Student: How does a small helical binder cover a surface where exposed hydrocarbon and aromatic side chains lie among charged and polar groups?

Tutor: It has to bury the greasy parts while giving the polar ones partners to replace the water they lose. That is the problem posed by our target, a DUF4296 domain-containing protein from a Lentimicrobiaceae bacterium. Nothing here is measured: structures and outcomes alike are computer predictions.

Student: The target sequence is: MEIKRLKILALTVLLFLMSCDNNSKEKTTVPSVVLTEKQMVDIITDVQIIEQAINYRRGKNIKITNLKTKGFDAVFDHYGITDSIFLENLDYYNSNPVLMKSIMDSVNVYFKSMKNTEEMK

The 77-residue minibinder starts as: MKSKKLREAMEAALESFREAVESGNKSDEELLELIEEKADTLLDFLSENDVSAKNFLAVNKFLDEMEEILKKAAEAA

Predicted starting complex, target first:
Amino acid sequence: MEIKRLKILALTVLLFLMSCDNNSKEKTTVPSVVLTEKQMVDIITDVQIIEQAINYRRGKNIKITNLKTKGFDAVFDHYGITDSIFLENLDYYNSNPVLMKSIMDSVNVYFKSMKNTEEMK
Amino acid sequence: MKSKKLREAMEAALESFREAVESGNKSDEELLELIEEKADTLLDFLSENDVSAKNFLAVNKFLDEMEEILKKAAEAA
């Protein structure tokens, strides 16, 4: 009797539907300014460096309340973009998981090499 | 090449903070507020001078040095 199998299949289909099509996938929406994959790698890397700096202070006595805002503004100003443009491009690349994976793999390679050669502690 | 201006700004802020600590005129709470003020000034400098995100990591090392100055002053008292 396959009642367990039917329940598992129904649950799998439900999860599939929730992860597959529940959101408006903006696959065809082109950003007002299109950033290259290399630019996305560089910008995401720098954004993650700012997040790392913020997280480092979480366990310290001295905290910087403005580090997040000023850090992100400095990154976006450095690349000549706004947060809006960056977020549009994130949505664009996220709608293509192959491209987004390629971008994030390159970001991760950078952090692996930085971890091996640069001291954060 | 690294921003020489950032390094000079950080060194000036550290020296100014060391002088404030050595004066003995400020409470620990006042010194922590001064650290936040100097960190905010450095963050403004980074924003205005178009420096890379790696320089924000240097701000953390700078703050750790300021905390060490406080710690040494407290131990000497």
């Amino acid at each position: 009797m396959e009642i367990k199998r039917l329940k598992i299949l129904a649950l799998t289909v439900l999860l599939f539907l929730m992860s597959c099509d529940n959101n408006s996938k903006e696959k065809t929406t082109v950003p007002s300014v299109v950033l290259t994959e290399k630019q996305m790698v560089d910008i995401i890397t720098d954004v993650q460096i700012i997040e790392q700096a913020i997280n480092y202070r979480r366990g310290k006595n001295i905290k910087i309340t403005n580090l997040k805002t000023k850090g992100f503004d400095a990154v976006f100003d450095h690349y000549g973009i706004t947060d809006s443009i960056f977020l549009e491009n994130l949505d664009y690349y996220n709608s293509n998981p192959v491209l987004m994976k390629s971008i994030m793999d390159s970001v991760n390679v950078y952090f692996k090499s930085m971890k091996n050669t640069e001291e954060m502690k | 090449m690294k921003s020489k201006k950032l390094r000079e700004a950080m060194e000036a802020a550290l020296e100014s903070f060391r002088e404030a600590v050595e004066s003995g005129n400020k409470s620990d709470e006042e010194l922590l507020e001064l650290i936040e003020e100097k960190a905010d000034t450095l963050l403004d400098f980074l924003s205005e001078n178009d420096v890379s995100a790696k320089n924000f990591l240097a701000v953390n090392k700078f703050l750790d040095e300021m905390e060490e100055i406080l710690k040494k002053a407290a131990e000497a008292a």

Each round mutates the best design so far, the template, and is compared with it. What do Leu43Val in the binder's helix 2 and Leu57Phe in helix 3 do?

Tutor: The pair is predicted to bind better and gives us a new template. Leu57 touches target Ile49, whereas Phe57 lies against target Gln52, Ala53 and Tyr56, a patch that plausibly suits a broad ring. Val43 keeps leucine's contacts with target Leu67 and Lys70 and adds Asn66, while binder Asp40 gains hydrogen bonds to target Thr65. Either mutation could be responsible.

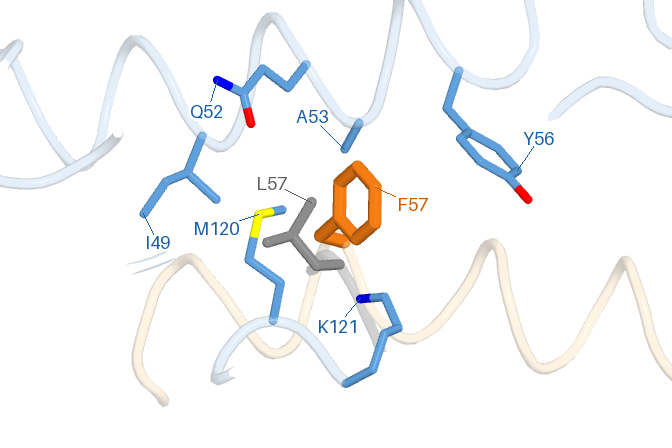
Leu57Phe, with the old side chain gray, the new one orange, and target residues including Ile49, Gln52, Ala53 and Tyr56 blue. Only one of the repeated predictions is pictured each time, with dashes for its possible hydrogen bonds; the discussion ignores those that don't recur across predictions.

Student: What about Val59Ser with Asn60Lys, both in helix 3?

Tutor: That variant ranks far lower, with no reliable placement on the target. In the template, Val59 rests on target Ile64, and Asn60 hydrogen-bonds to the backbone of target Ala53 while lying against Tyr56 and Arg57. Serine offers less nonpolar surface, and lysine may be repelled by that arginine.

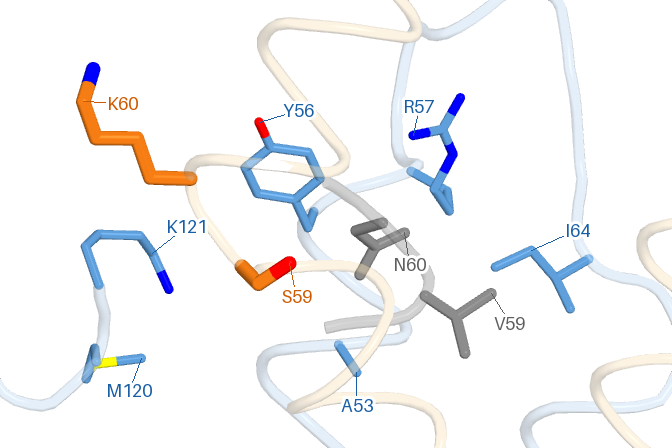
Asn60Lys and Val59Ser laid onto the template's pose, with target Ala53, Tyr56, Arg57 and Ile64.

Student: And Val43Leu together with Leu63Ile in helix 3?

Tutor: They are predicted to impair binding, so the template stays. Restored Leu43 loses target Asn66, and binder Asp40 gives up its bonds to target Thr65, though it gains a salt bridge to Lys70. Ile63 adds target Ile62 to Arg57 and Ile64. Taken with the first round, this suggests that the smaller valine lets helix 2 settle more favorably.

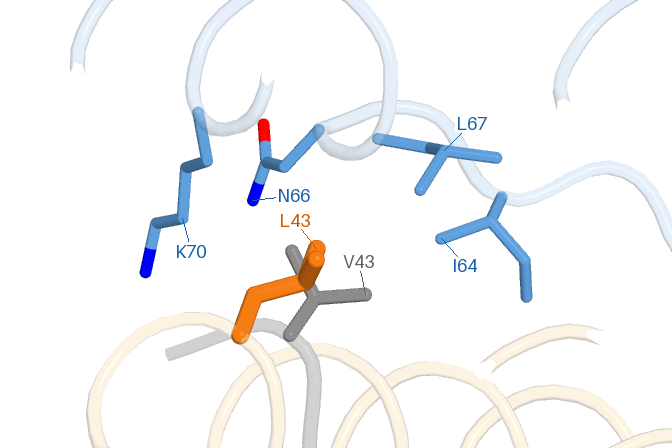
Val43Leu beside target Ile64, Asn66, Leu67 and Lys70.

Student: How do Asp40Asn in helix 2 and Asp50Asn in the following loop fare?

Tutor: They rank lower and are dropped. Asn40 retains the hydrogen bonding to target Thr65 and Asn66, and Asn50 bonds to the backbone of target His78 instead of its side chain. Little contact is lost, so the cost may lie in removing two negative charges.

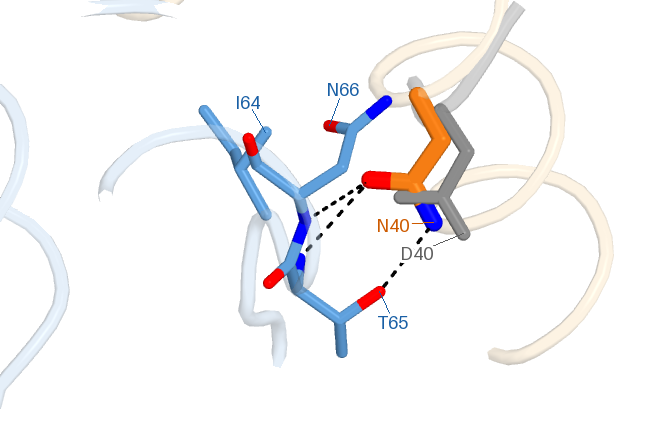
Asp40Asn with target Ile64, Thr65 and Asn66.

Student: Suppose Asp40Asn comes with Asp50Ser instead?

Tutor: This too is predicted to bind worse than the template. Asn40 behaves as before, and Ser50 reaches target His78 only through its own backbone. The shared Asp40Asn is a suspect, but both rounds also remove Asp50.

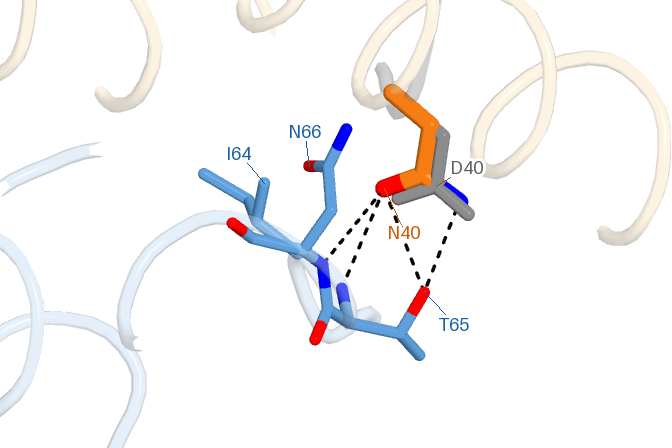
Asp40Asn in the Asp50Ser variant, near target Ile64, Thr65 and Asn66.

Student: What happens with Asp40Tyr plus Lys54Leu in helix 3?

Tutor: Predicted binding is far worse, and no convincing complex forms. Lys54 only grazes target Ile49, whereas Asp40 is hydrogen-bonded to target Thr65 and Asn66. I would infer that a bulky ring fits poorly into that polar spot.

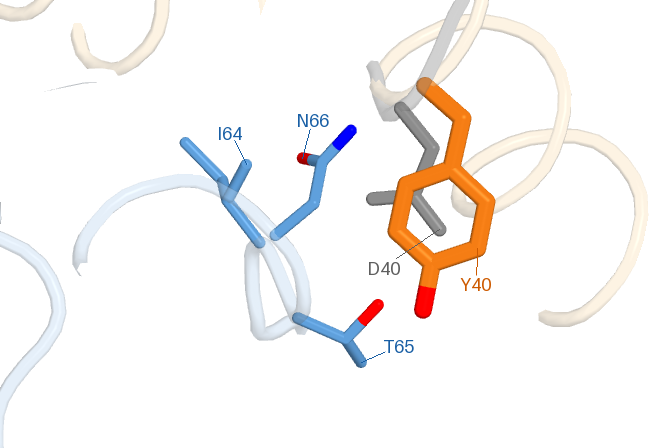
Asp40Tyr laid onto the template's pose, by target Ile64, Thr65 and Asn66.

Student: What about Phe56Ala, Phe57Leu and Val59Ile, all in helix 3?

Tutor: The trio ranks far lower, and its position on the target is uncertain. In the template, Phe56 nestles among target Ile50, Leu67, Gly71 and Ala74, a hydrophobic space that alanine probably cannot fill. But the Phe57 ring goes too, and the side chain facing target Ile64 grows, so the blame cannot be assigned.

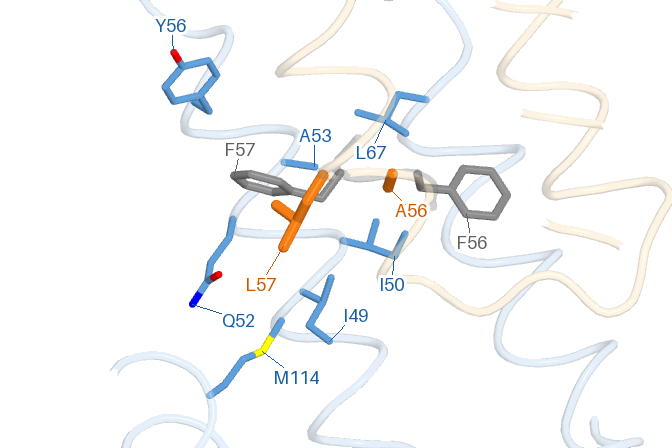
Phe57Leu and Phe56Ala, with target residues including Ile50, Ala53, Tyr56 and Leu67.

Student: And Ser47Ala in helix 2 with Leu63Val?

Tutor: These are predicted to improve binding, and both enter the template. Ser47 contacts target Lys70, while Ala47 just brushes Ala74; alanine may help by favoring the helix. Val63 adds target Ile62 to leucine's partners, Arg57 and Ile64. Isoleucine does the same in a lower-ranking variant, so that contact alone is no explanation.

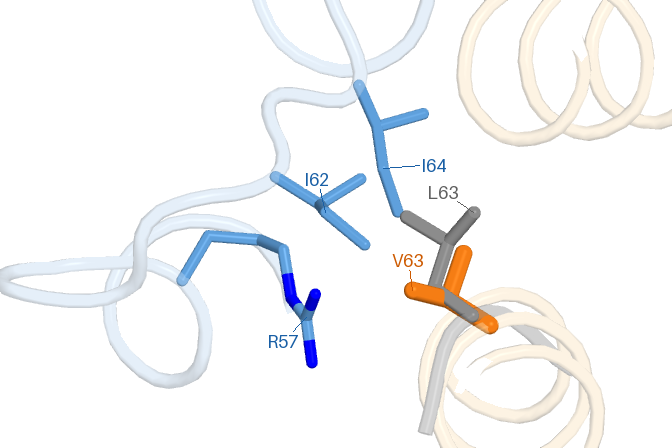
Leu63Val among target Arg57, Ile62 and Ile64.

Student: What comes of Ala39Met in helix 2 and Glu67Trp in helix 3?

Tutor: The design is predicted to bind far worse and has no dependable bound arrangement. Ala39 sits against target Ile64, and Glu67 against target Ile62. Both replacements are larger and may crowd that target loop.

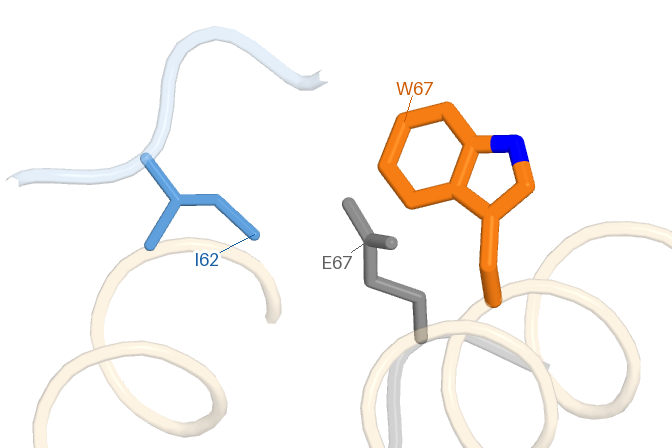
Glu67Trp and target Ile62.

Student: How about Ala39Gly, Lys54Glu and Phe62Val?

Tutor: This combination ranks higher and becomes the template. Glu54 accepts a hydrogen bond from target Tyr110, where lysine merely skims Ile49. Gly39 nearly loses touch with target Ile64, and binder position 62, in helix 3, makes no lasting contact either way. Binder Val59 and Val63 also lose target Ile64 and Arg57, respectively. The new bond may help, but nothing isolates it.

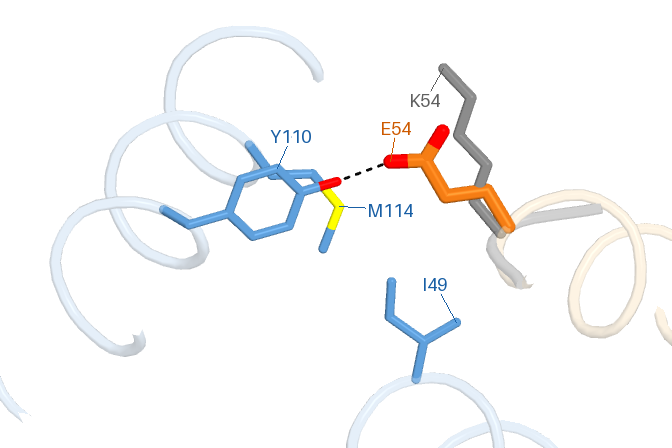
Lys54Glu with target Ile49, Tyr110 and Met114.

Student: What do Ile35Phe and Asp40Ser do in helix 2?

Tutor: They are predicted to impair binding severely, leaving no trustworthy pose. Ile35 leans on target Ile62, where a ring may be too big. Serine is shorter than Asp40 and uncharged, so it may fail to hold target Thr65 and Asn66.

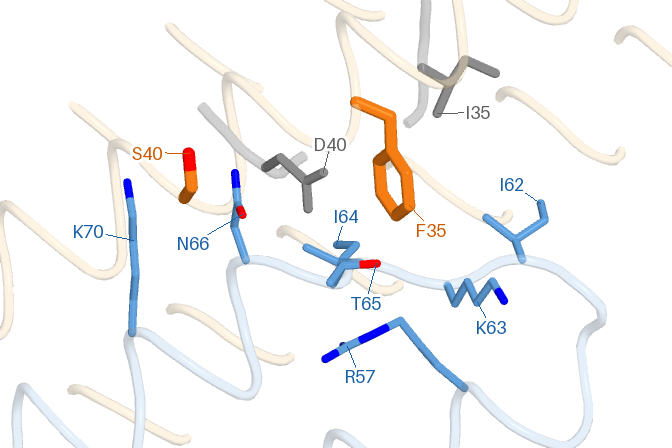
Asp40Ser and Ile35Phe, with target residues including Ile62, Thr65 and Asn66.

Student: And Gly39Phe with Glu54Ser?

Tutor: That ranks far lower, again without a credible complex. Phenylalanine puts bulk beside target Ile64, as methionine does earlier, which suggests there is little room. The carboxylate that bonds to target Tyr110 disappears as well.

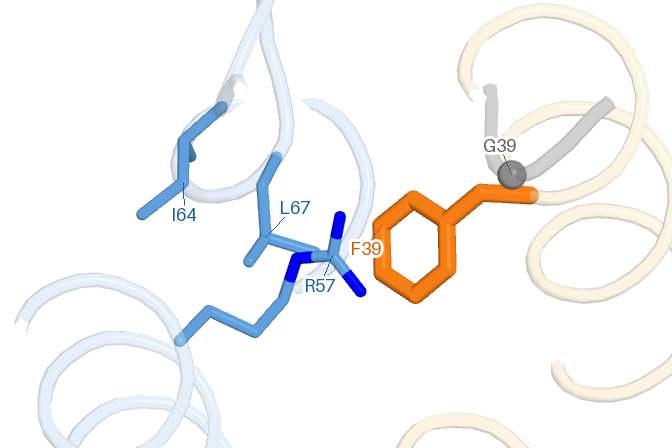
Gly39Phe near target Arg57, Ile64 and Leu67.

Student: What about Leu32Ile and Asp44Lys in helix 2, along with Asp50Glu?

Tutor: The variant is predicted to bind much worse. Asp44 hydrogen-bonds to target Asn66 and forms a salt bridge with Lys70; Lys44 does neither and may repel that lysine. Glu50 loses aspartate's hold on target His78, and Ile32 scarcely reaches leucine's partner, target Ile62. New contacts from binder Val51 to target Ala74 and His78 apparently cannot compensate.

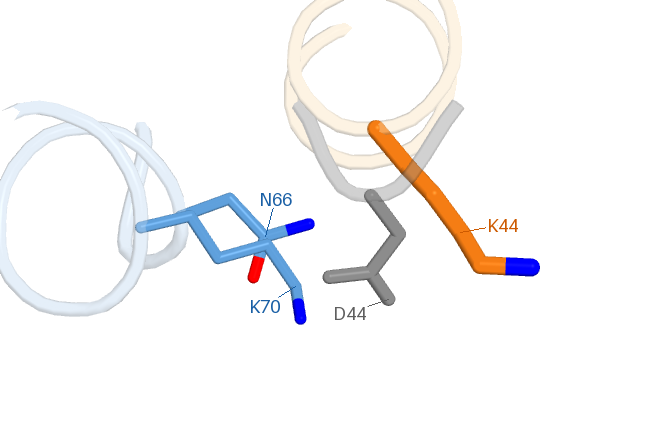
Asp44Lys with target Asn66 and Lys70.

Student: What if the mutations are Leu32Arg and Asp44Ser?

Tutor: The ranking is about the same, so the template stands. Arg32 still lies against target Ile62, presumably using its hydrocarbon stem. Ser44 loses the salt bridge but touches target Lys70 and keeps a hydrogen bond to Asn66. The bridge therefore seems dispensable in this pairing.

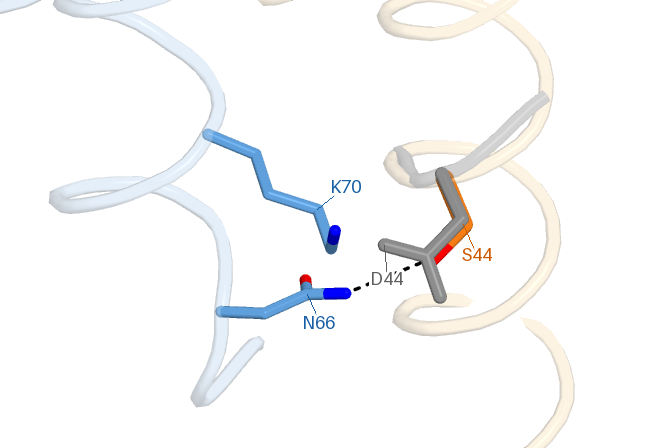
Asp44Ser with target Asn66 and Lys70.

Student: How do Met1Ser at the binder's tip and Leu6Phe in helix 1 fare?

Tutor: They rank higher and are carried forward. Neither position touches the target steadily, before or after, and a little packing is lost elsewhere. The contacts do not explain the gain, though an effect on the binder's own fold is possible.

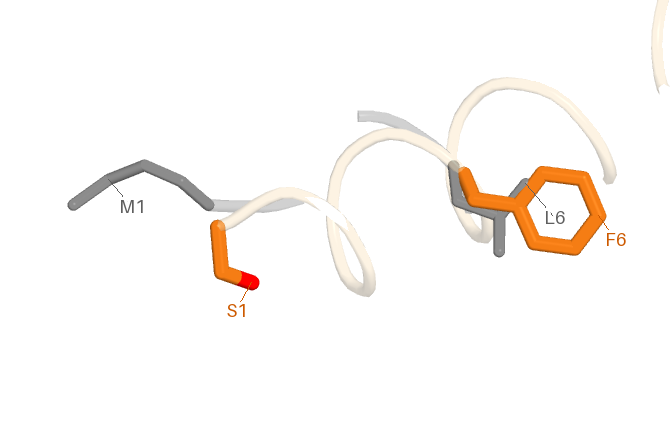
Met1Ser and Leu6Phe, with no target residue near enough to draw.

Student: What comes of Glu36Tyr in helix 2 and Phe57Met in helix 3?

Tutor: They rank far lower, and neither is kept. Tyr36 keeps glutamate's contact with target Ile62 and adds target Lys60, but loses the hydrogen bond to the backbone of target Lys63. Met57 touches target Met114 instead of Gln52, Ala53 and Tyr56. Binder Leu32, Ile35 and Glu67 all let go of target Ile62. Those losses seem to outweigh gains such as a salt bridge from binder Lys61 to target Glu118.

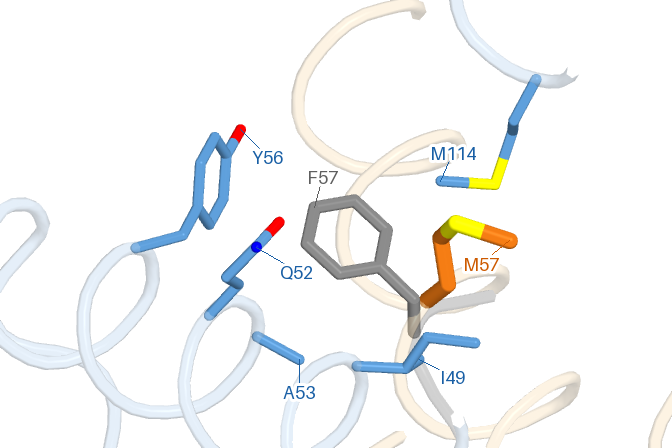
Phe57Met with target Ile49, Gln52, Ala53, Tyr56 and Met114.

Student: And Asp28Pro in helix 2 with Ser52Pro in the loop before helix 3?

Tutor: The prolines are predicted to improve binding and join the template. Neither site has a steady target contact in either form, and binder Phe56 loses target Leu67, so contacts offer no explanation. Proline restricts the backbone and might steady the starts of these helices.

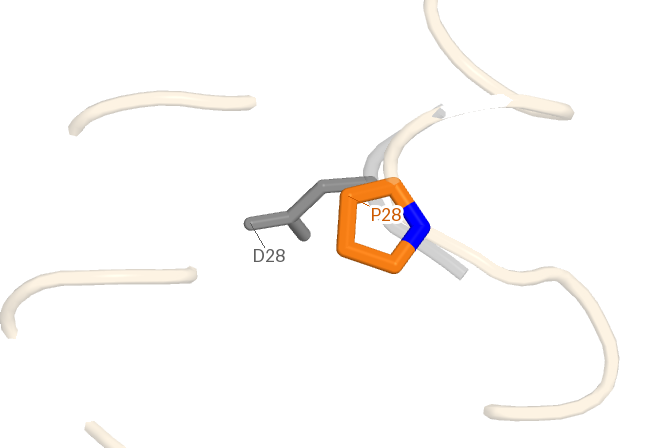
Asp28Pro, with no target residue near enough to draw.

Student: Which design is best overall?

Tutor: This latest template, which ranks far higher than the start and has a confidently predicted interface. Its sequence is: SKSKKFREAMEAALESFREAVESGNKSPEELLELIEEKGDTLVDFLAENDVPAENFFAVNKVVDEMEEILKKAAEAA

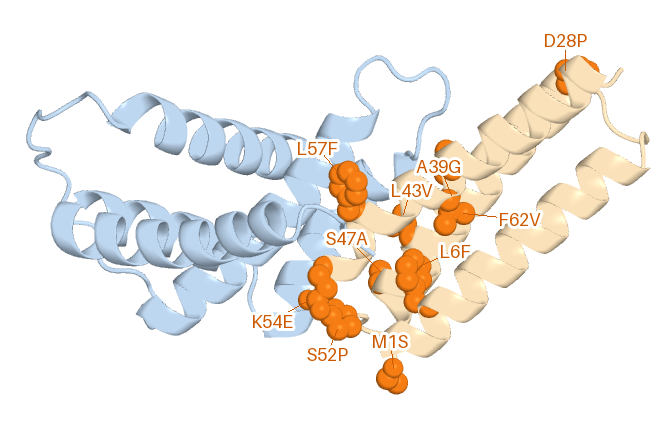
The whole final complex, with the target pale blue, the binder pale orange, and side chains that differ from the start as orange spheres.

Student: So what does this target want from a binder?

Tutor: The predictions favor two helices combining close nonpolar packing with short polar side chains, although grouped mutations leave each position's share uncertain. On helix 3, they favor aromatic rings: Phe56 against target Ile50 and Ala74, and Phe57 against target Gln52, Ala53 and Tyr56. Binder Asn60 and Asp64 supply polar partners for target Tyr56 and Arg57. The aliphatic Leu32, Ile35, Val59 and Val63 of the binder cover target Ile62 and Ile64.

On helix 2, they favor Glu36 for the backbone of target Lys63, Asp40 for target Thr65 and Asn66, a compact Val43 against target Leu67, and aspartate or serine at position 44 to bond with target Asn66. In the loop, Asp50 is the preferred partner for target His78. The binder's Ala47, Glu54 and changes without steady target contact, including the prolines, accompany gains for less certain reasons.

The predictions argue against bulk at binder positions 39 and 40, and perhaps 35, 36 and 67, against lysine at 44 or 60 facing the target's positive charges, and against giving up the two interface phenylalanines or the aspartates at 40 and 50.